# A minibinder at the surface of Immunity protein 22

The target is Immunity protein 22 from Sphingobacterium.

Target sequence: MSRMSKAHIWVGFTRKKQSEFDKYFDQSKAFLFDSTGKEKNPSEVELSQFSKDLKKEYSFNEDFLFIYYAGEALLEIGELLAEMEDISSPEIVKEACIATGITEANAFFFYTDTNLKVNEPEKKFNDLTYIGFFDTTF

Starting binder sequence: SDFEEKSKEELEEVFLAIAENFVDSIKNISDEDKEKLIELFTKLLKSKDDKEFDEIMKEIEELLEKVADDEEKLKFIYYVANELRYLRRLIKSR

This is the structural model for those sequences.
């Protein structure tokens, strides 16, 4: 099984604007080098809020993260999930959302890492609800 | 960020400076392997698309498996690589 063959998926409603939603994943403070290419003092390095919520001691791999923010207004869940690519069975994700009580939402993100365990699945990540761990087409 | 104020050429210089600083931080690496890594980082900068970028990144990771300790490999995978990806996106946007 490849490392990207399954994805952890979060779906839901956030009142955040686009820029605030994206800031949750911002790893620019986790960079080891400044804008001149010099190594920063280790005390100046701060992990993204996403890494902190995952309880990881490391930054996350940006190639594994997929984000969609539709706008500030709710969409019907099927309309929102129509934008979700690279997931083997989108209807299973939709059914899981509905079973969780999510029939309208404005955002999702997923992280493709079969080695990751989401330790606190009931915690909101970036205001969104953890839906589960699903097969990808990778 | 301070990176966003830089020209394409300045960003390319920063990209290679970061790569050189990282390679210089690897303990117990031969001059030959340093030269190989710098060559790969240069190819990474010059990659034409994401597929080529990912292929070269994999070559870098494979060489690091041979020459870097565990801490150095984690530093690359979870920090340096992400910073270089960010810089490449900025360079392409110029």
């Amino acid at each position: 099984m490849s490392r990207m063959s399954k994805a952890h998926i979060w779906v839901g409603f956030t009142r955040k604007k686009q820029s605030e939603f994206d800031k949750y994943f911002d790893q620019s403070k986790a960079f080891l080098f400044d804008s001149t290419g010099k190594e920063k003092n280790p005390s100046e390095v701060e992990l993204s809020q996403f890494s902190k919520d995952l309880k990881k001691e490391y930054s996350f791999n940006e190639d594994f993260l997929f984000i969609y923010y539709a706008g500030e207004a709710l969409l019907e869940i099927g309309e929102l999930l129509a934008e979700m690519e690279d997931i083997s069975s989108p209807e299973i994700v939709k059914e899981a959302c509905i079973a969780t009580g999510i029939t309208e939402a404005n955002a999702f993100f997923f992280y493709t890492d079969t080695n990751l365990k989401v330790n606190e699945p009931e915690k909101k990540f970036n205001d969104l609800t953890y839906i589960g761990f699903f097969d990808t087409t990778f | 960020s301070d990176f966003e104020e830089k020209s394409k050429e300045e960003l390319e210089e920063v990209f290679l400076a970061i790569a050189e600083n990282f390679v210089d931080s690897i303990k117990n690496i031969s001059d030959e392997d340093k030269e190989k890594l710098i060559e790969l980082f240069t190819k990474l900068l010059k990659s034409k698309d994401d597929k080529e970028f990912d292929e070269i990144m994999k070559e870098i990771e494979e060489l690091l498996e041979k020459v870097a300790d565990d801490e150095e490999k984690l530093k690359f995978i979870y920090y340096v690589a992400n910073e270089l990806r960010y810089l490449r996106r900025l360079i392409k946007s110029r």

Every structure described here, and every gain or loss in binding, is a computational estimate rather than a measurement.

## Around the target's L32 and F33

Trial 1 combines N21Y and Y79L. After these swaps, the predicted affinity for the target is lower than that of the parent sequence, the best design so far. In the parent, N21 of binder helix 1 touches the target's F33 and hydrogen-bonds to its G37 backbone, while Y79 of helix 4 rests on target L32. The variant has no reliable pose, and either swap could be responsible. Neither is kept.

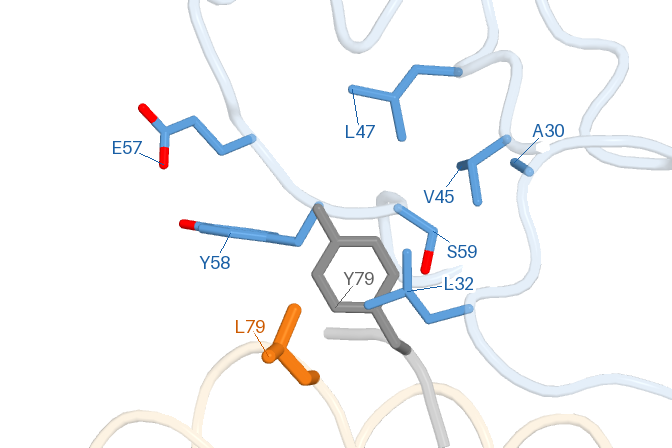
Y79L near target L32, Y58 and S59, with the old side chain gray, the new one orange and target residues blue. Throughout, dashed lines are the polar contacts of just the one model drawn; only those that persist from model to model count as bonds in the text.

Trial 2 tests E83D in helix 4. Of the parent sequence and this variant, the parent is predicted to bind better. Binder E83 lies against the target's F31 and F33 and hydrogen-bonds to the backbone of L32 and F33. Aspartate has the same charge but is one carbon shorter, so it may fail to reach that backbone, although the variant's pose is too uncertain to show this.

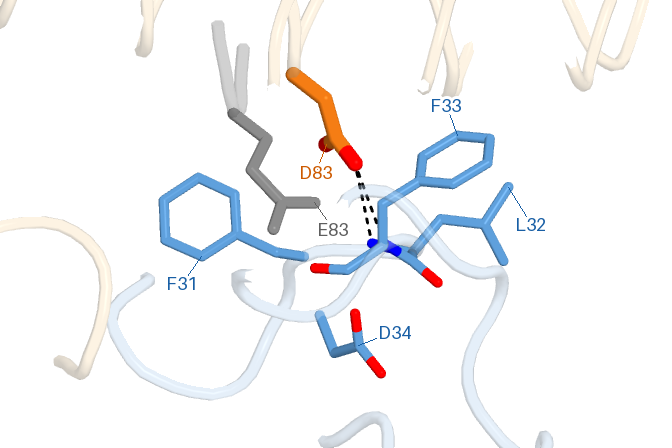
E83D beside target F31, L32, F33 and D34.

Trial 3 makes F22H in helix 1. According to the model, the swap likely diminishes binding. Binder F22 only grazes the target's F33, and the variant cannot be placed with confidence. So marginal a contact explains little; the more polar histidine may instead disturb the binder's own packing.

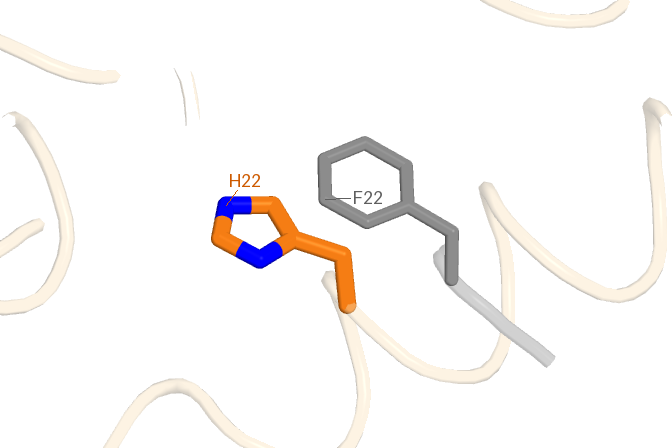
F22H, with no target residue close enough to be drawn.

## Helix 4 along the target's loops

Trial 4 introduces Y78R. Predicted affinity following this swap turns out much higher. Like the tyrosine, binder R78 leans on the target's Y58 and uses its backbone to hydrogen-bond to S59. Elsewhere, binder N82 and R85 gain contact with target N61, and binder Y86 with target Q27. Binder F3 loses target F31, and E83 loses its bond to the target's L32 backbone.

Arginine can lie along an aromatic ring while offering a positive charge, which plausibly suits a target stretch containing E57, E62 and D63, though R78 forms no salt bridge. The variant becomes the parent sequence.

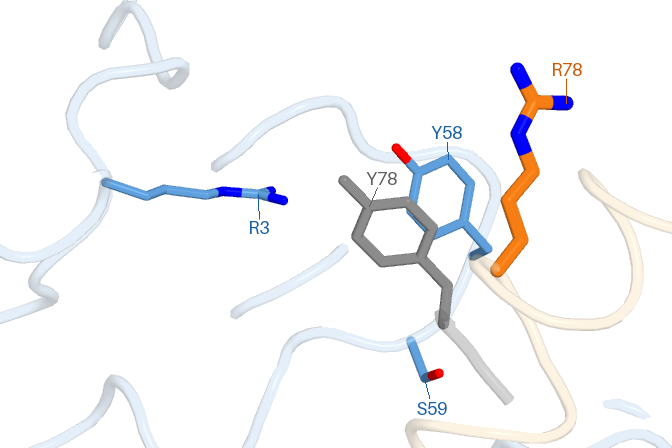
Y78R beside target Y58 and S59.

Trial 5 pairs A17I with E83L. Once they are introduced, the modelled interaction weakens sharply. Binder A17, in helix 1, just brushes the target's T36 and G37, and isoleucine might crowd them. Leucine at binder position 83 could not make glutamate's side-chain hydrogen bond to the target's F33 backbone. With no dependable pose, these explanations cannot be separated, and both swaps are dropped.

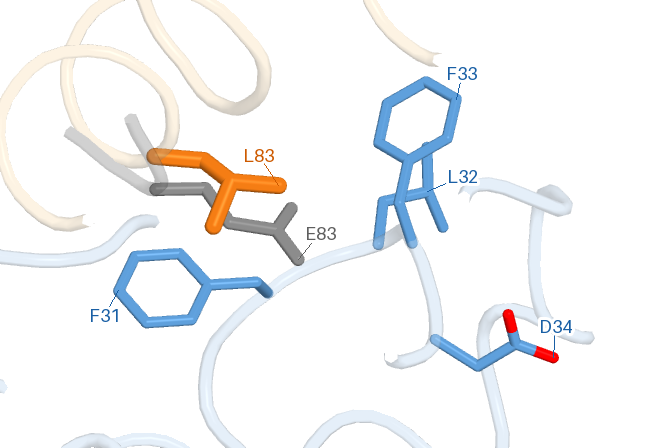
E83L beside target F31, L32, F33 and D34.

Trial 6 tests R78D. After this swap, the predicted affinity is far lower. Binder R78 reaches along the target's Y58, whereas the aspartate variant finds no convincing pose. A short, negative side chain probably covers that ring poorly and is repelled by the acidic surroundings, consistent with the inference from trial 4.

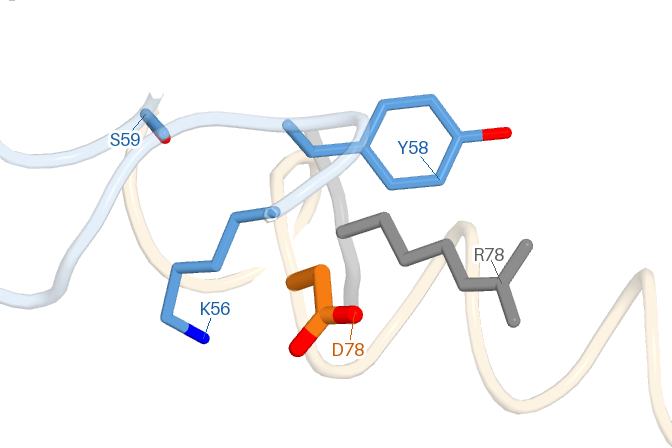
R78D near target K56, Y58 and S59.

Trial 7 combines N82E and E83D. Of the parent sequence and this variant, the parent is the better predicted binder by a wide margin. Binder N82 hydrogen-bonds to the side chain and backbone of target S59 and touches N61; the variant's contacts are uncertain. Glutamate brings another negative charge toward an acidic region, but E83D is already unfavorable alone in trial 2, so the share due to N82E is unknown.

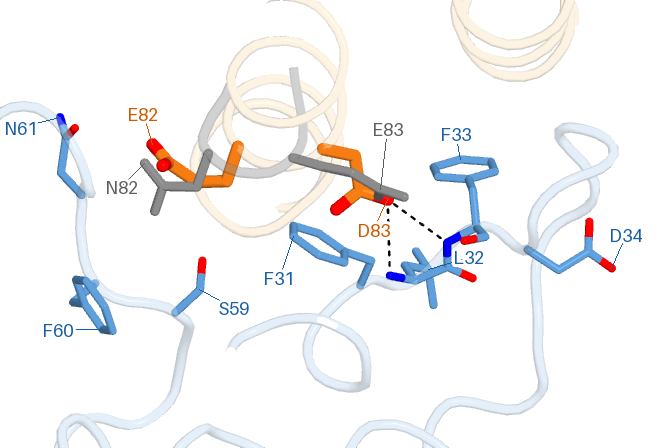
N82E and E83D with target F31 to D34 and S59 to N61.

## Near the target's N61 and D63

Trial 8 makes V14L and R85W. From what the model says, the pair likely diminishes binding greatly. Leucine at binder position 14, in helix 1, keeps valine's contacts with target S35 and T36. In helix 4, tryptophan replaces R85's salt bridge to target D63 with hydrogen bonds to N61 and D63, and also touches F64. Among other shifts, binder E83 stops lying against target F33. The new contacts may be a poor exchange for a charge pair, but neither swap is tested alone, and neither is kept.

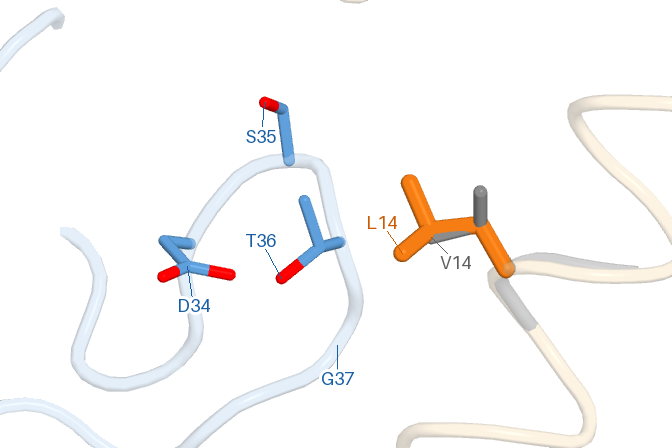
V14L beside target S35 and T36, with the old binder laid onto the new pose.

Trial 9 introduces L74K and N82L, both in helix 4. Computed affinity following these swaps turns out higher. Binder position 74 has no steady target contact before or after. Binder L82 gives up asparagine's hydrogen bonds to target S59, keeps touching N61 and now meets Y58. Binder R89 gains a salt bridge to target D63, and binder D54 no longer sits close to that like charge, while R78 loses its backbone bond to target S59 and R85 its contact with target N61.

Leucine may help by covering part of the target's aromatic ring, and lysine by making the binder less negative, but the credit cannot be divided. Both pass into the parent sequence.

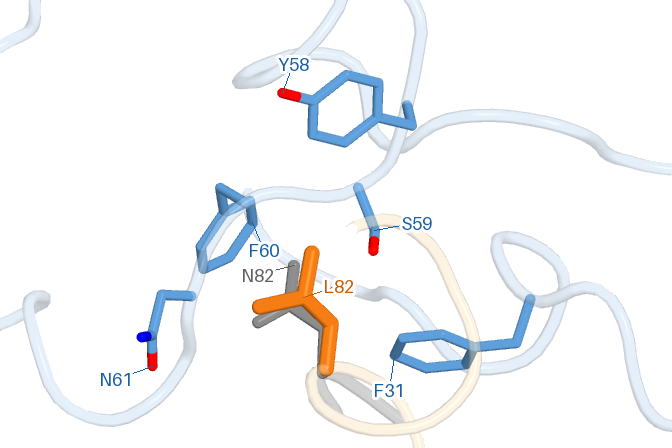
N82L among target Y58, S59, F60 and N61.

## The target's loop from F31 to T36

Trial 10 tests F3L in the binder's N-terminal loop. Once it is introduced, the predicted interaction weakens markedly. Phenylalanine spans the target's D34 and S35, while leucine reaches only S35. Binder L82 gains contact with target S59, but binder K6 loses a hydrogen bond to the target's S35 backbone, and Y86 loses target Q27. The broad ring seems to help seat this end of the binder.

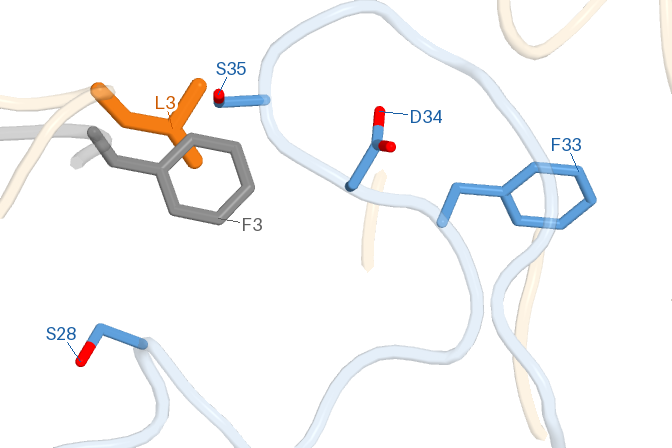
F3L near target F33, D34 and S35.

Trial 11 pairs F53L with E83F. After these swaps, the predicted affinity is much lower. Binder position 53, in helix 3, has no steady target contact with either residue. Binder F83 still touches the target's F31 and F33 but loses glutamate's hydrogen bond to the F33 backbone. The pose shifts: binder F76 and Y79 gain contacts with target L32, while binder K75 loses its salt bridge to target E39 and L82 leaves target Y58. The missing hydrogen bond or altered packing within the binder could each contribute. Neither swap is retained.

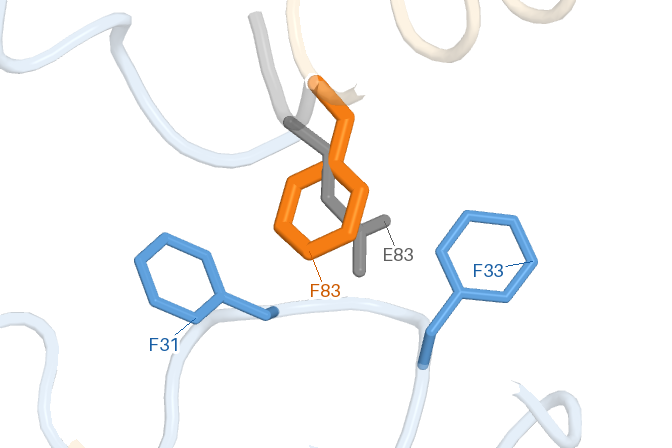
E83F beside target F31 and F33, with the old binder laid onto the new pose.

Trial 12 combines K6M and E83F. Between the parent sequence and this variant, the prediction strongly favors the parent. Binder K6, in the N-terminal loop, rests on the target's S35 and hydrogen-bonds to its backbone; methionine hardly reaches it. Binder F83 again keeps the aromatic contacts without the backbone bond. Binder R89 gains a salt bridge to target E62, and V14 loses target T36. This trial alone cannot assign the loss to either swap.

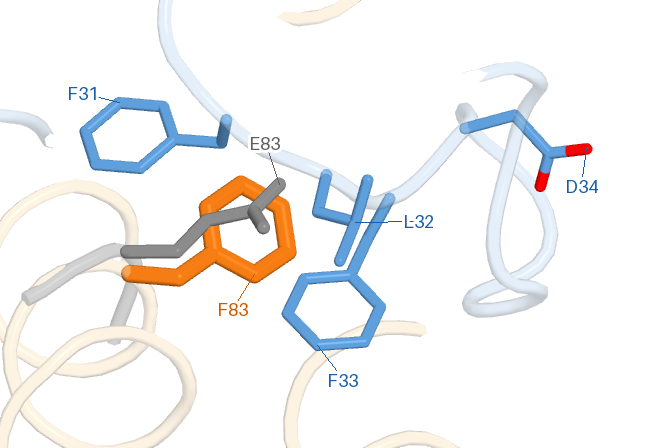
E83F beside target F31, L32, F33 and D34.

Trial 13 takes K6M by itself. The model indicates that it likely diminishes binding greatly. The hydrogen bond to target S35 again disappears, and although binder S1 and D2 pick up contacts, V14 loses target T36 and Y86 loses target Q27. Methionine is similar to lysine in length but lacks the charged amino group, which appears to fasten this loop to the target. K6M could therefore account for trial 12 without any help from E83F.

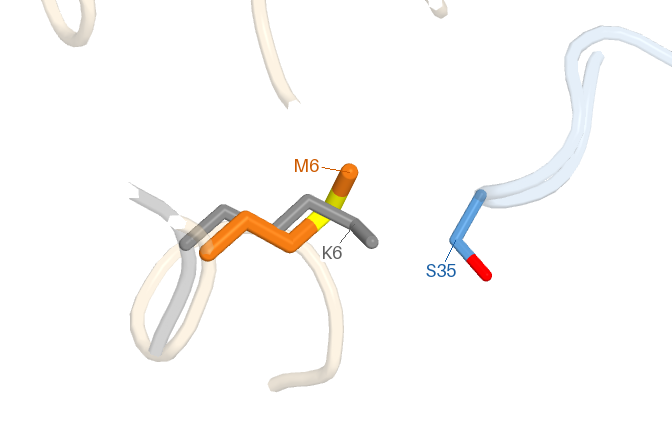
K6M beside target S35.

## The aromatic contacts of helix 4

Trial 14 makes Y86F. Predicted affinity following this swap turns out far lower. Binder Y86 touches the target's Q27, F31 and E62; phenylalanine keeps F31 and E62 but loses Q27. Only a hydroxyl is removed, so its reach or polarity presumably matters, although no hydrogen bond is seen from it.

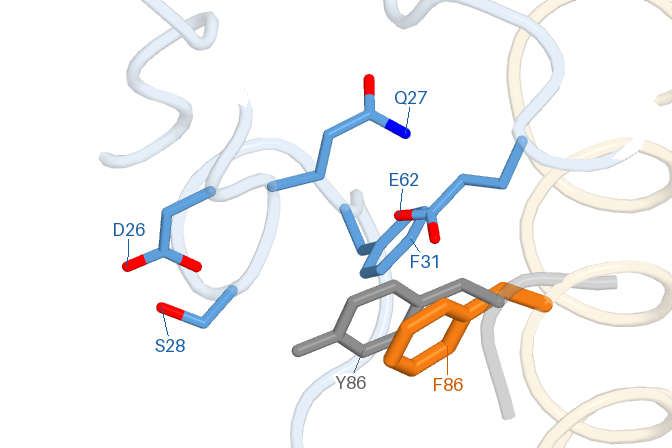
Y86F among target Q27, F31 and E62.

Trial 15 tests R78Y, restoring the starting residue. Once it is introduced, the computed interaction weakens substantially. Both side chains lie against the target's Y58, and the contact lost is elsewhere, between binder R89 and target E62. Contacts explain little of so large an effect, but arginine now outperforms tyrosine in two backgrounds, supporting a role for its charge.

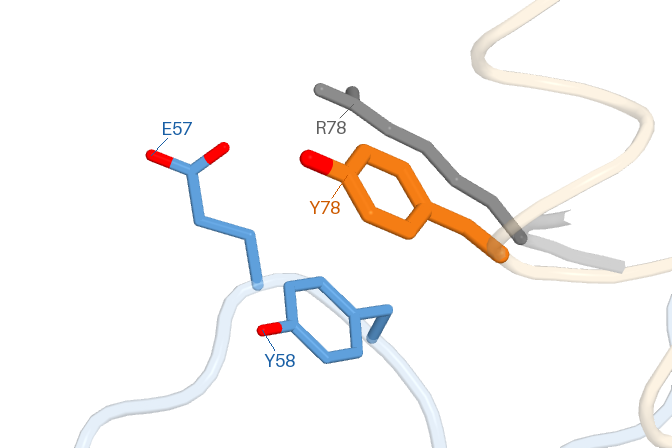
R78Y beside target E57 and Y58.

Trial 16 pairs E83Q with Y86A. After these swaps, the predicted affinity is lower, and the parent sequence stands. Binder Q83 preserves glutamate's contacts with target F31 and F33, including the backbone hydrogen bond. Binder A86 still touches target F31 and E62 but loses Q27, as phenylalanine does. That loss is a plausible cause, though the contacts do not explain why this pair costs less than Y86F alone.

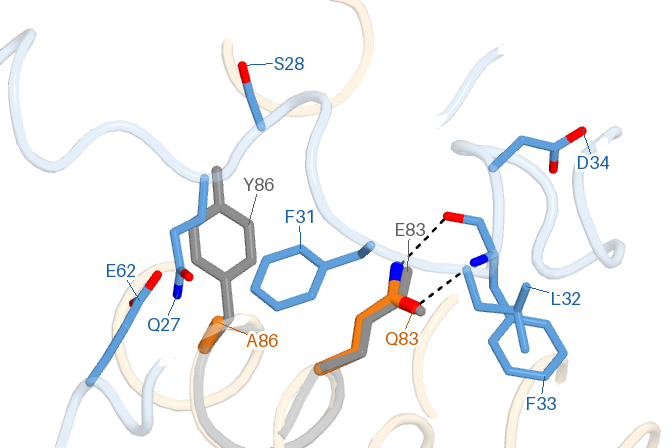
E83Q and Y86A with target Q27, F31, F33 and E62.

## What the target asks of a binder

The best design is the variant from trial 9. It carries Y78R, L74K and N82L and is predicted to bind far better than the starting sequence, with a confidently modelled interface.

Final binder sequence: SDFEEKSKEELEEVFLAIAENFVDSIKNISDEDKEKLIELFTKLLKSKDDKEFDEIMKEIEELLEKVADDEEKKKFIRYVALELRYLRRLIKSR

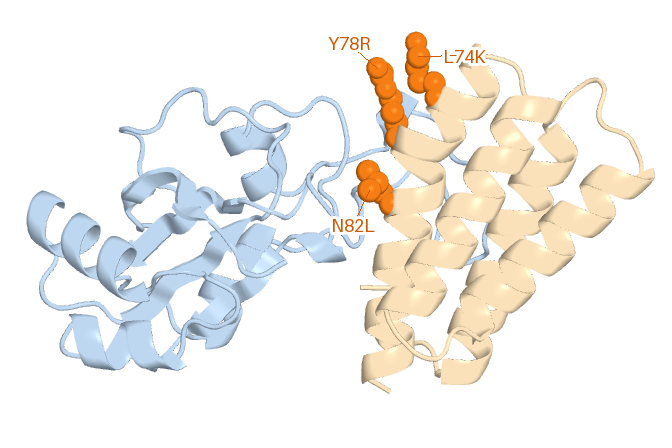
The final complex, with the target pale blue, the binder pale orange and side chains that differ from the start as orange spheres.

The predictions favor a binder whose helix 4 offers positive charge and nonpolar surface to the target's stretch from Y58 to D63. Arginine at binder position 78, against target Y58, has the clearest support. Leucine at 82 lies beside it, favored together with lysine at 74, while binder R85 and R89 pair with target D63.

Along the target's loop from F31 to G37, the predictions favor combining close packing with hydrogen bonds to the backbone. Binder position 83 appears to need a long polar side chain: glutamate is favored, and glutamine keeps the same contacts but is not tested alone. Phenylalanine at 3, lysine at 6 and tyrosine at 86 are each strongly preferred to a fairly similar replacement. Binder V14, I18, N21, K75 and Y79 also line this loop and its edge, though their individual importance is not established.

The changes the predictions discourage are a negative charge at binder position 78, a shorter side chain at 83, histidine at 22, and removal of the ring at 3, the amino group at 6 or the hydroxyl at 86. Nonpolar residues at 83 and tryptophan at 85 also merit caution, although they are tested only alongside other swaps.